Q: The target is the Enterocin A Immunity protein from Leuconostoc fallax: MNKKDTALFSAIDIAYNDPDVKDNADLARILLNSAKALENGVNRQTIKTKLNNAIVGYSLTHNMKLPAAIVKLHQIISPSAEFSRGIPAIGQWLSR

The starting design is an 87-residue minibinder: MERLQRLGQRAVAAARNLVRNPEEPEAVRAFFRAYDDFVDEAERLKPEMTESHRVAAPAVIQYLDPAYELALYLRRLFEREERRRNN

Predicted starting complex, target first:
């Protein structure tokens, strides 16, 4: 795996081992399958899309809350502060 | 935050309906309305948001981006079609 794949794999591994994530079987399964897919050479962008969909699904069923490790994982898969097309304030939400 | 979750669910449902029914102008209008309602509520709540809420709301918006681009395209198409019928 190259450096970007290794960074993504590490973030997935950390999230999978987070106690709050382990309490959610669907999220844990998606993380595990994503790590396996990354090891098997599945395209990194495909994996990021699947993870983002899972994060959205989790947030929409858990009062818009995310476990801390999932917040950090999201930063790896969507690092841009410029994701605010159509929403003027979204860039400010992503900025540091 | 319960209202924001409900609006997010509505926006996702509207996006899915738009993809399934792209020929219906009401699907486009309903999607834009649901999207705007979610964004407006997120903006209203921003001062109260925790770190996780400040990630979750943009993640939903990011998820909706492809549907938003489709909606823009379809709205332009319907407007051109309307002008042709009126000419």
């Amino acid at each position: 795996m190259n450096k970007k794949d290794t960074a993504l794999f590490s973030a997935i591994d950390i999230a999978y081992n987070d106690p709050d994530v382990k309490d959610n079987a669907d999220l844990a399964r998606i993380l595990l399958n994503s790590a396996k897919a990354l090891e098997n050479g599945v395209n990194r962008q495909t994996i990021k899309t699947k993870l983002n969909n899972a994060i959205v699904g989790y947030s929409l069923t858990h009062n818009m809350k995310l476990p801390a490790a999932i917040v950090k994982l999201h930063q790896i898969i969507s690092p841009s502060a410029e994701f605010s097309r159509g929403i003027p304030a979204i860039g400010q939400w992503l900025s540091r | 935050m319960e209202r924001l979750q409900r609006l997010g669910q509505r926006a996702v449902a509207a996006a899915r309906n738009l993809v399934r029914n792209p020929e219906e102008p009401e699907a486009v209008r309903a999607f834009f309305r649901a999207y705007d309602d979610f964004v407006d509520e997120a903006e209203r709540l921003k001062p109260e948001m925790t770190e996780s809420h400040r990630v979750a709301a943009p993640a939903v918006i990011q998820y909706l981006d492809p549907a938003y681009e489709l909606a823009l395209y379809l709205r332009r198409l319907f407007e051109r079609e309307e002008r042709r019928r009126n000419n």

Where do they meet?

A: Binder helix 1 lies against target L60 and the loop around M64. Helix 3 reaches that loop too, along with target V56, H74 and W93, and helix 2 adds contacts to M64 and W93. However plausible, these structures and binding effects are all computed, not measured.

Q: Each trial alters the template, the best design so far. What do E43R in helix 2 and H53E, R54D and A57V in helix 3 do?

A: Predicted affinity is far higher. Binder E53 keeps the histidine's contact with target M64 and forms a salt bridge with K65. D54 hydrogen-bonds to target W93, which arginine only grazed, R43 settles against L94, and V57 stays on W93. The new polar pairings probably help, though no replacement is isolated. All four enter the template.

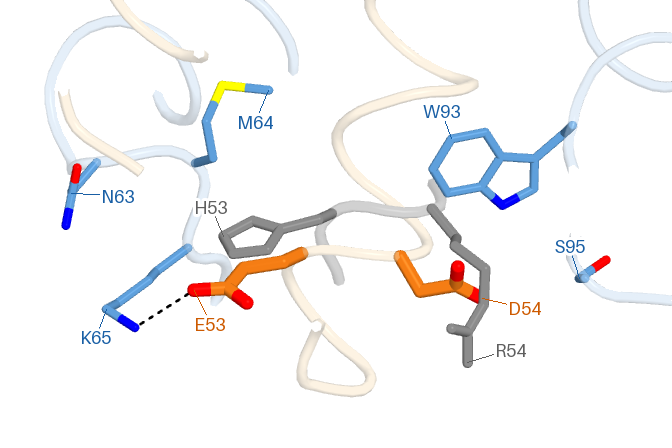
H53E and R54D near target M64, K65 and W93, with old side chains gray, new ones orange and target residues blue. Here and below, any dashes link polar atoms that lie close in one sampled model; only those that persist from model to model count as bonds in the text.

Q: What about L4R in helix 1 with V55Y in helix 3?

A: The pair ranks far worse. In the template, L4 rests on target M64, and V55 fits among target L66, V71 and H74. Charge or a bulky ring may suit these largely nonpolar spots poorly, but the variant has no reliable pose to confirm that.

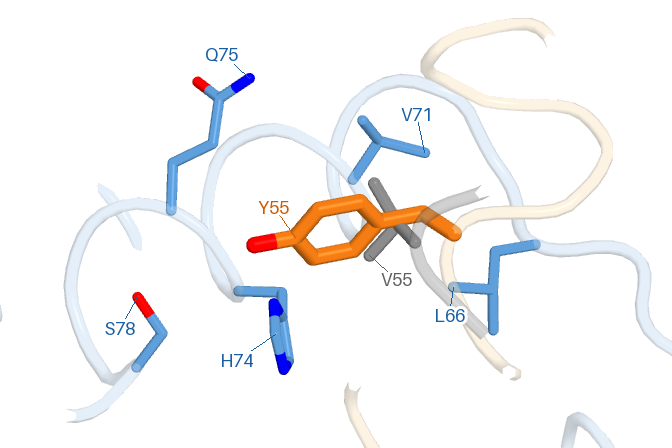
V55Y laid onto the template's pose, near target L66, V71 and H74.

Q: And M1L at the binder's tip with E69M in helix 3?

A: Computed binding goes down sharply. Binder M1 lies against target M64, and E69 hydrogen-bonds to the backbone of target G86, a role methionine is ill equipped for. The variant's placement is uncertain, so the cause is too.

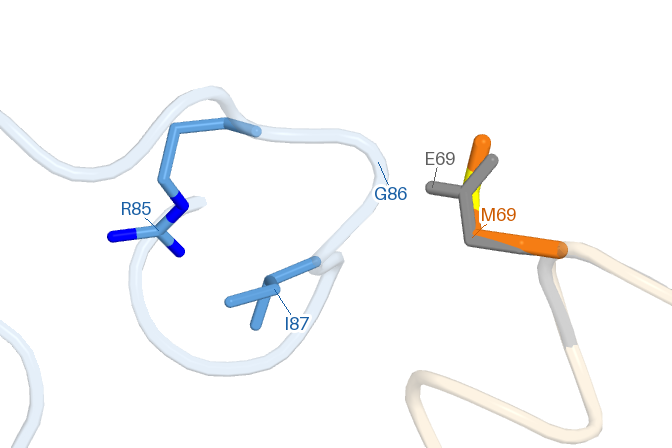
E69M laid onto the template's pose, beside target R85, G86 and I87.

Q: How does K46E in helix 2 fare with E53H, D54I and D65E in helix 3?

A: This is expected to be a much weaker binder. E46 leaves target W93 and L94, H53 loses the salt bridge to K65, I54 gives up the hydrogen bonds to W93, and E65 slips off I87. With so many losses, no single replacement can be blamed.

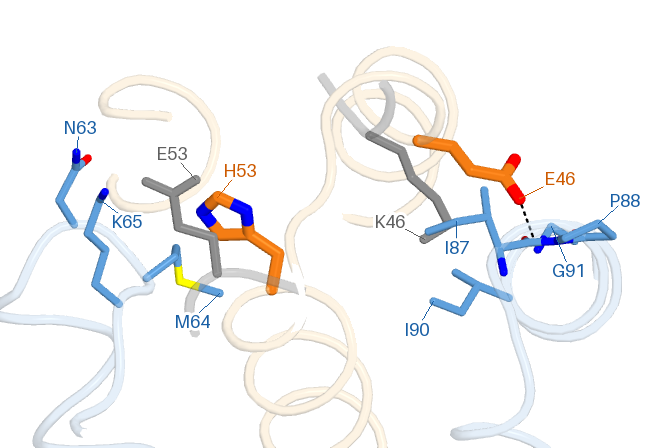
E53H and K46E, with target M64, K65 and I90.

Q: What happens with E2K and L4D in helix 1?

A: The design ranks worse. Binder position 2 loses its backbone hydrogen bond to target N63. D4 still touches target M64, but a carboxylate is probably a poorer partner for methionine than leucine is. Binder M1 and F38 also leave M64, and a new contact puts binder K46 near the like charge of target R96.

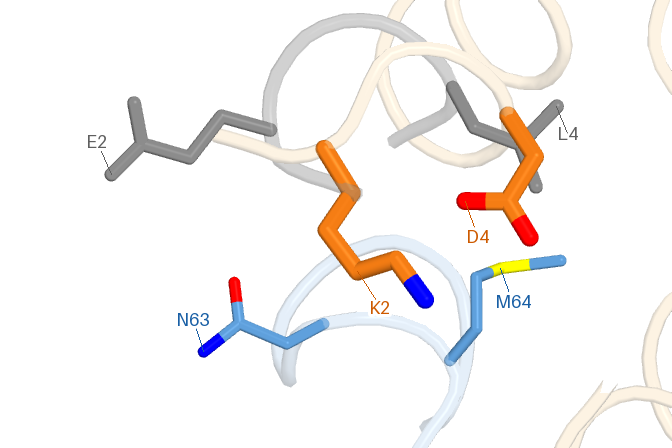
E2K and L4D beside target N63 and M64.

Q: What if helix 3 takes two glutamines, E53Q and V57Q?

A: They are predicted to impair binding severely. No dependable pose emerges. Chemically, Q53 removes the charge that pairs with target K65, while Q57 puts a polar group where valine meets target W93. Either could matter.

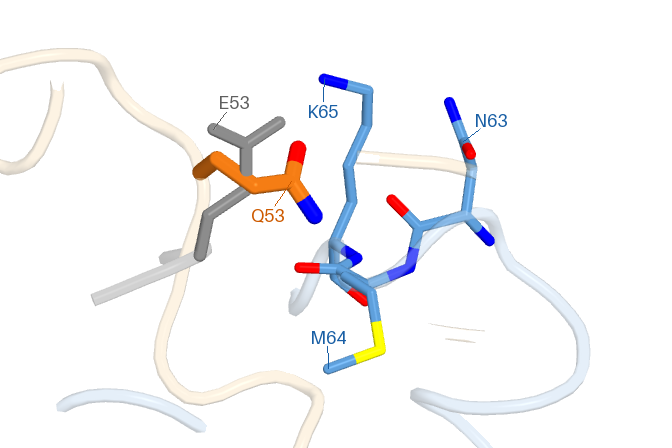
E53Q laid onto the template's pose, near target M64 and K65.

Q: And E51V with D54P, early in helix 3?

A: Predicted affinity is lower. V51 keeps the glutamate's contact with target V71, but P54 loses the aspartate's hydrogen bonds and packing with target W93. Proline may also disturb the helix. Binder R43 and K46 gain contacts with W93, apparently without making up the difference.

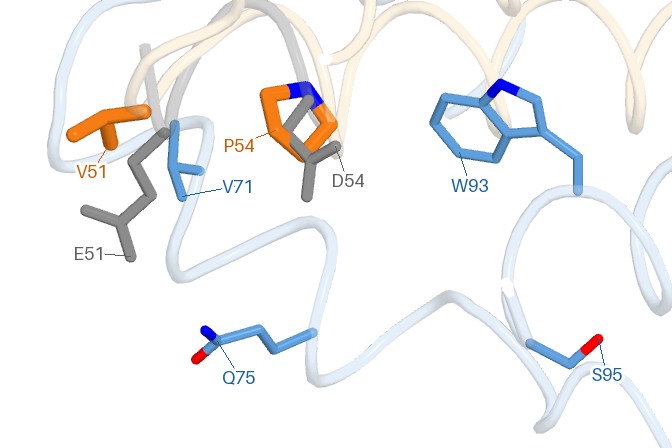
D54P and E51V, with target V71, Q75 and W93.

Q: How do L4V in helix 1 and V55L in helix 3 compare with the template?

A: They rank far worse. The binder cannot be placed with confidence, although both side chains remain hydrophobic. Shape may be the issue: valine could fall short of target M64, or leucine could crowd target L66, V71 and H74.

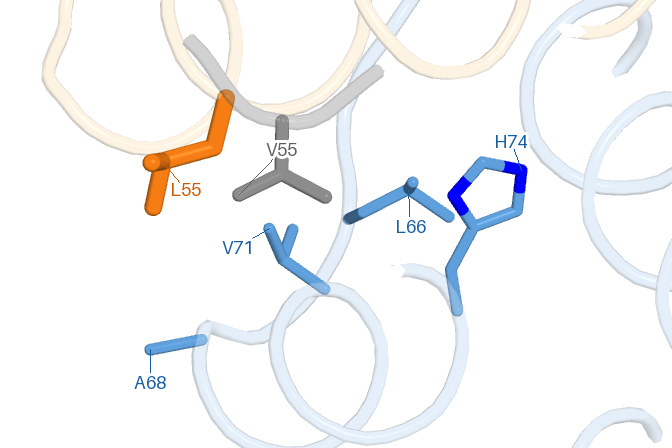
V55L among target L66, V71 and H74.

Q: What comes of R16E, R43E, K46E and D65E, spread over all three helices?

A: Computed binding goes far down. The pose shifts, and none of the new glutamates holds a steady contact. R16 had none to lose, but R43 lay on target L94, K46 on W93 and L94, and D65 on I87. Loosening that stretch of the target may account for the drop.

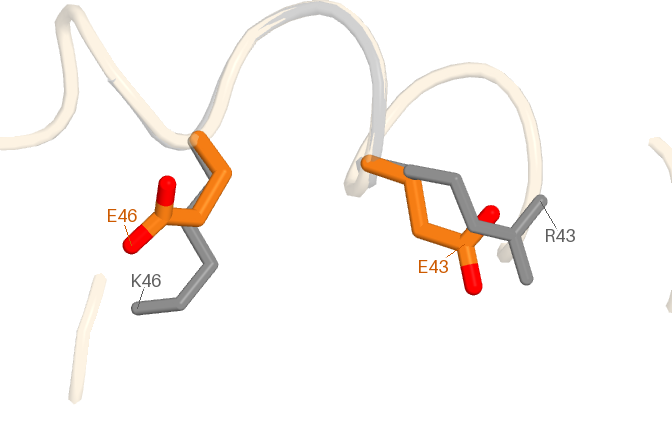
K46E and R43E, with the old binder laid onto the new pose and no target residue close enough to draw.

Q: What about K46R in helix 2, M49Y in the following loop, and E53D and Y63I in helix 3?

A: A much weaker binder is expected. Without a trustworthy pose, only the old contacts offer clues: K46 and M49 touch target W93, E53 pairs with K65, and Y63 covers N53 and V56. Aspartate shortens the acid's reach and isoleucine lacks tyrosine's broad face, but their shares are unknown.

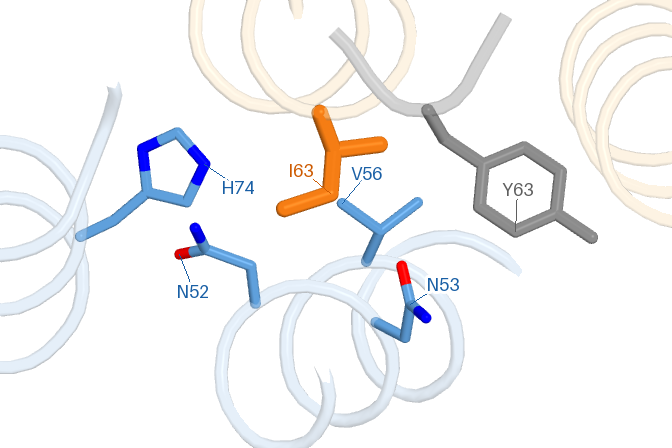
Y63I near target N52, N53 and V56.

Q: And M1R at the tip, with G8H, A42L and P58I, one in each helix?

A: Predicted affinity is much lower. H8 gains packing on target S59 and L60, and position 58 moves from target W93 to H74. However, R1 leaves target M64, L42 loses W93, and binder E2 and Q5 lose hydrogen bonds to the target loop at H62 and N63. Extra bulk may displace helix 1.

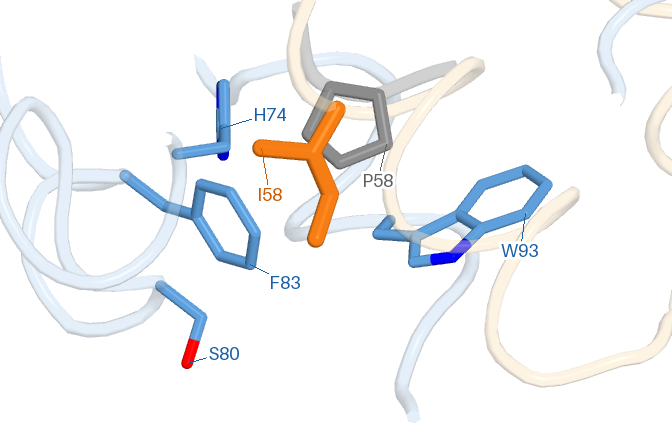
P58I with target H74, F83 and W93.

Q: What do P25E, V39I and K46Y in helix 2 do alongside S52A in helix 3?

A: Together they are predicted to impair binding greatly. The pose is unresolved. Positions 25 and 39 have no steady target contact in the template, so the likelier causes are K46Y, beside target W93 and L94, and S52A, which removes a hydroxyl where serine hydrogen-bonds to the target's L66 backbone.

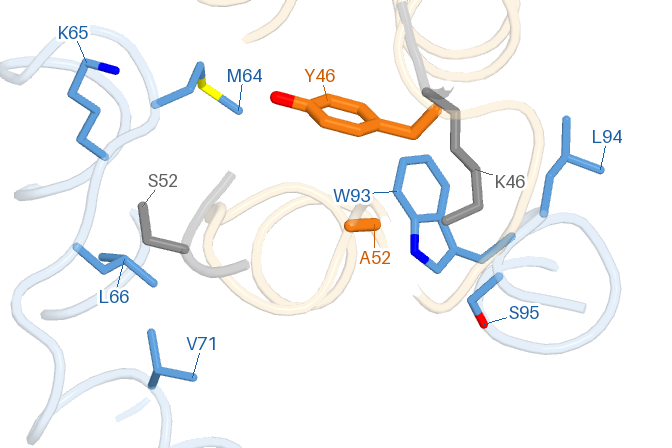
S52A and K46Y laid onto the template's pose, near target L66, W93 and L94.

Q: How about A42T and R43K, neighbours in helix 2?

A: That trial ranks far worse. T42 loses alanine's contact with target W93 and only brushes L94, while K43 fails to keep arginine's hold on L94. Binder D54 also loses its backbone hydrogen bond to W93. A branched threonine may fit poorly here, though its effect cannot be separated from the lysine's.

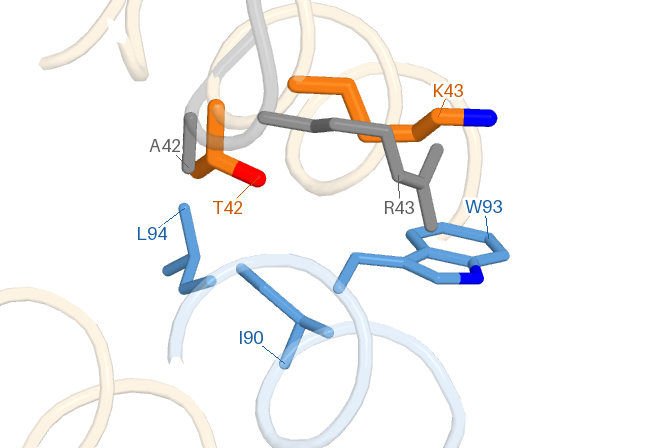
R43K and A42T near target I90, W93 and L94.

Q: What follows from D36N in helix 2 and P58T in helix 3?

A: Computed binding goes up sharply. T58 rests on target H74, whereas proline lay on W93. Binder E51 and Q62 gain hydrogen bonds to target Q75 and S78, although some contacts go, including D54's backbone bond to W93. Replacing proline may let helix 3 settle along the target helix. Position 36 makes no steady contact either way, but an indirect contribution remains possible. Both replacements join the template.

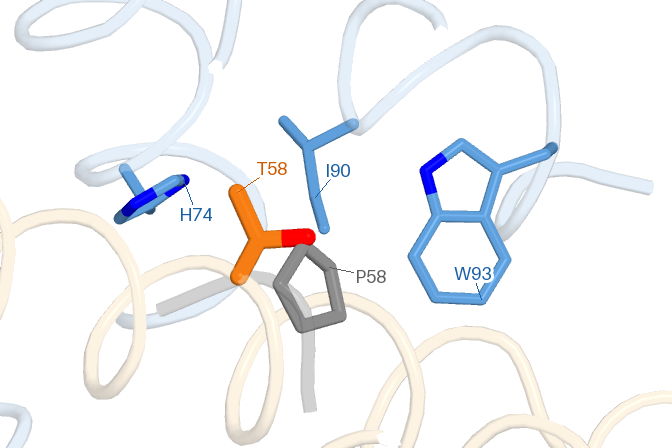
P58T with target H74, I90 and W93.

Q: On that template, what do L4W in helix 1 and Y63I in helix 3 do?

A: Predicted affinity is far lower. The variant finds no convincing pose. Tryptophan may be too large for leucine's place on target M64, and isoleucine may not cover target N53 and V56 as the tyrosine ring does.

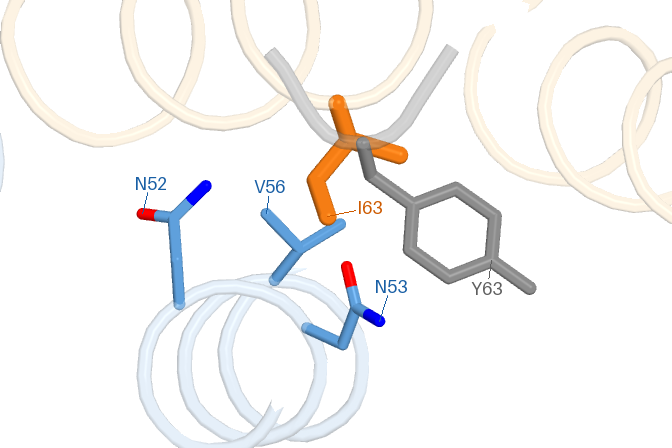
Y63I beside target N52, N53 and V56.

Q: And E51D with A56Q, both in helix 3?

A: This is expected to be a far weaker binder. The shorter D51 loses target V71 and Q75. Q56 keeps alanine's contacts with target M64 and L66 and adds hydrogen bonds to S59 and the loop backbone. Yet binder E53 loses its salt bridge, V55 leaves target L66 and F38 leaves M64, so glutamine may gain contacts at its neighbours' expense.

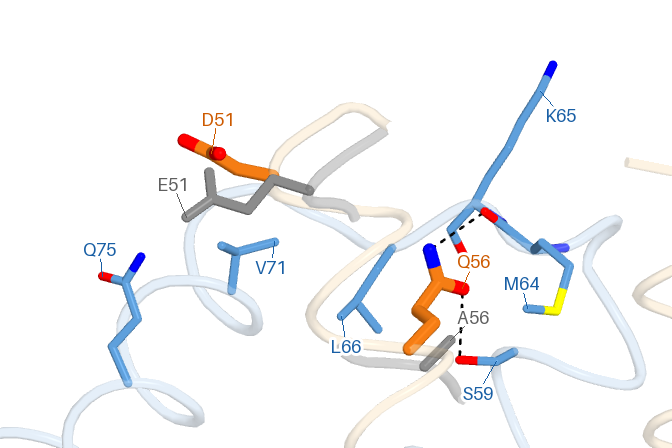
A56Q and E51D, with target S59, M64, K65, V71 and Q75.

Q: What about A56H and V57Q in the same helix?

A: They rank far worse. H56 hydrogen-bonds to target S59 but loses alanine's contact with L66. Q57 has no steady partner, where valine just grazed target M64. The pose shifts, and binder Q5 and V12 stop packing against target L60, which again suggests little room at position 56.

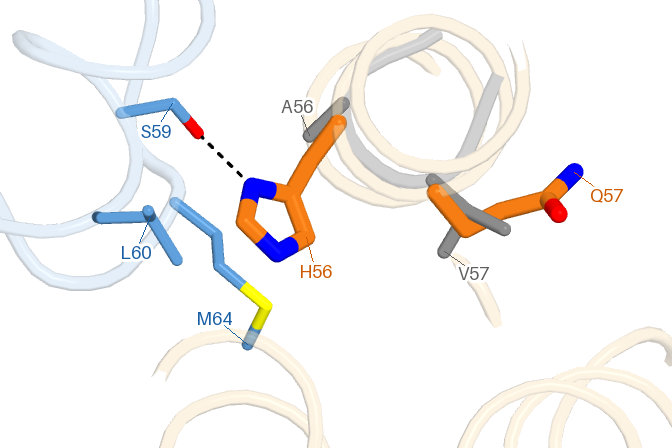
A56H and V57Q near target S59, L60 and M64, with the old binder laid onto the new pose.

Q: How do R43E and K46L in helix 2 fare with D54R and D65E in helix 3?

A: Computed binding is about unchanged, and the template stays. The pose shifts: position 43 leaves target W93, position 65 leaves R85, and position 46 trades L94 for F83, a reasonable partner for leucine. Position 54 makes only glancing contact before and after. The contacts do not fully explain why the losses cost so little.

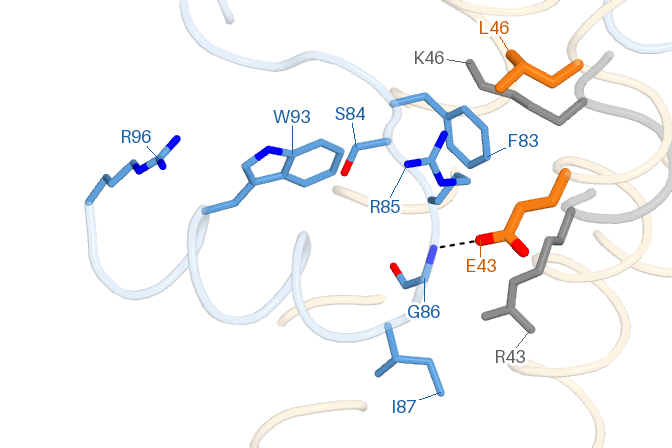
K46L and R43E, with target F83, R85 and W93.

Q: Which design is best overall?

A: The one carrying D36N, E43R, H53E, R54D, A57V and P58T, which ranks far better than the start and has a confidently predicted interface: MERLQRLGQRAVAAARNLVRNPEEPEAVRAFFRAYNDFVDEARRLKPEMTESEDVAVTAVIQYLDPAYELALYLRRLFEREERRRNN

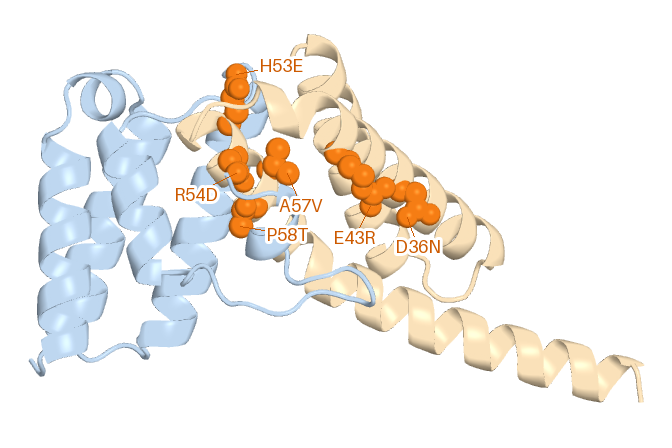
The final complex, with the target pale blue, the binder pale orange and side chains that differ from the start as orange spheres.

Q: What does this target want from a binder?

A: The predictions favor close nonpolar packing on target L60, M64 and L66, supplied by binder M1, L4, V12, F38, V55, A56 and V60, with the ring of Y63 over target N53 and V56. Around that core they favor polar side chains with the reach to pair up: binder Q5 and Q9 with the target backbone, S52 with the L66 backbone, E53 with K65, E51 with Q75, and Q62 with H74 and S78. They also favor the design with threonine at binder position 58, against target H74.

They disfavor designs that enlarge binder positions 55 or 56, change leucine 4 or tyrosine 63, shorten the glutamates at 51 or 53, remove the charge at 53, or put glutamate at 46. Binder R43 and K46 cover target W93 and L94, but that side seems more adaptable, since a different arrangement ranks about the same. Every trial combines replacements, so each preference at a single position remains an inference.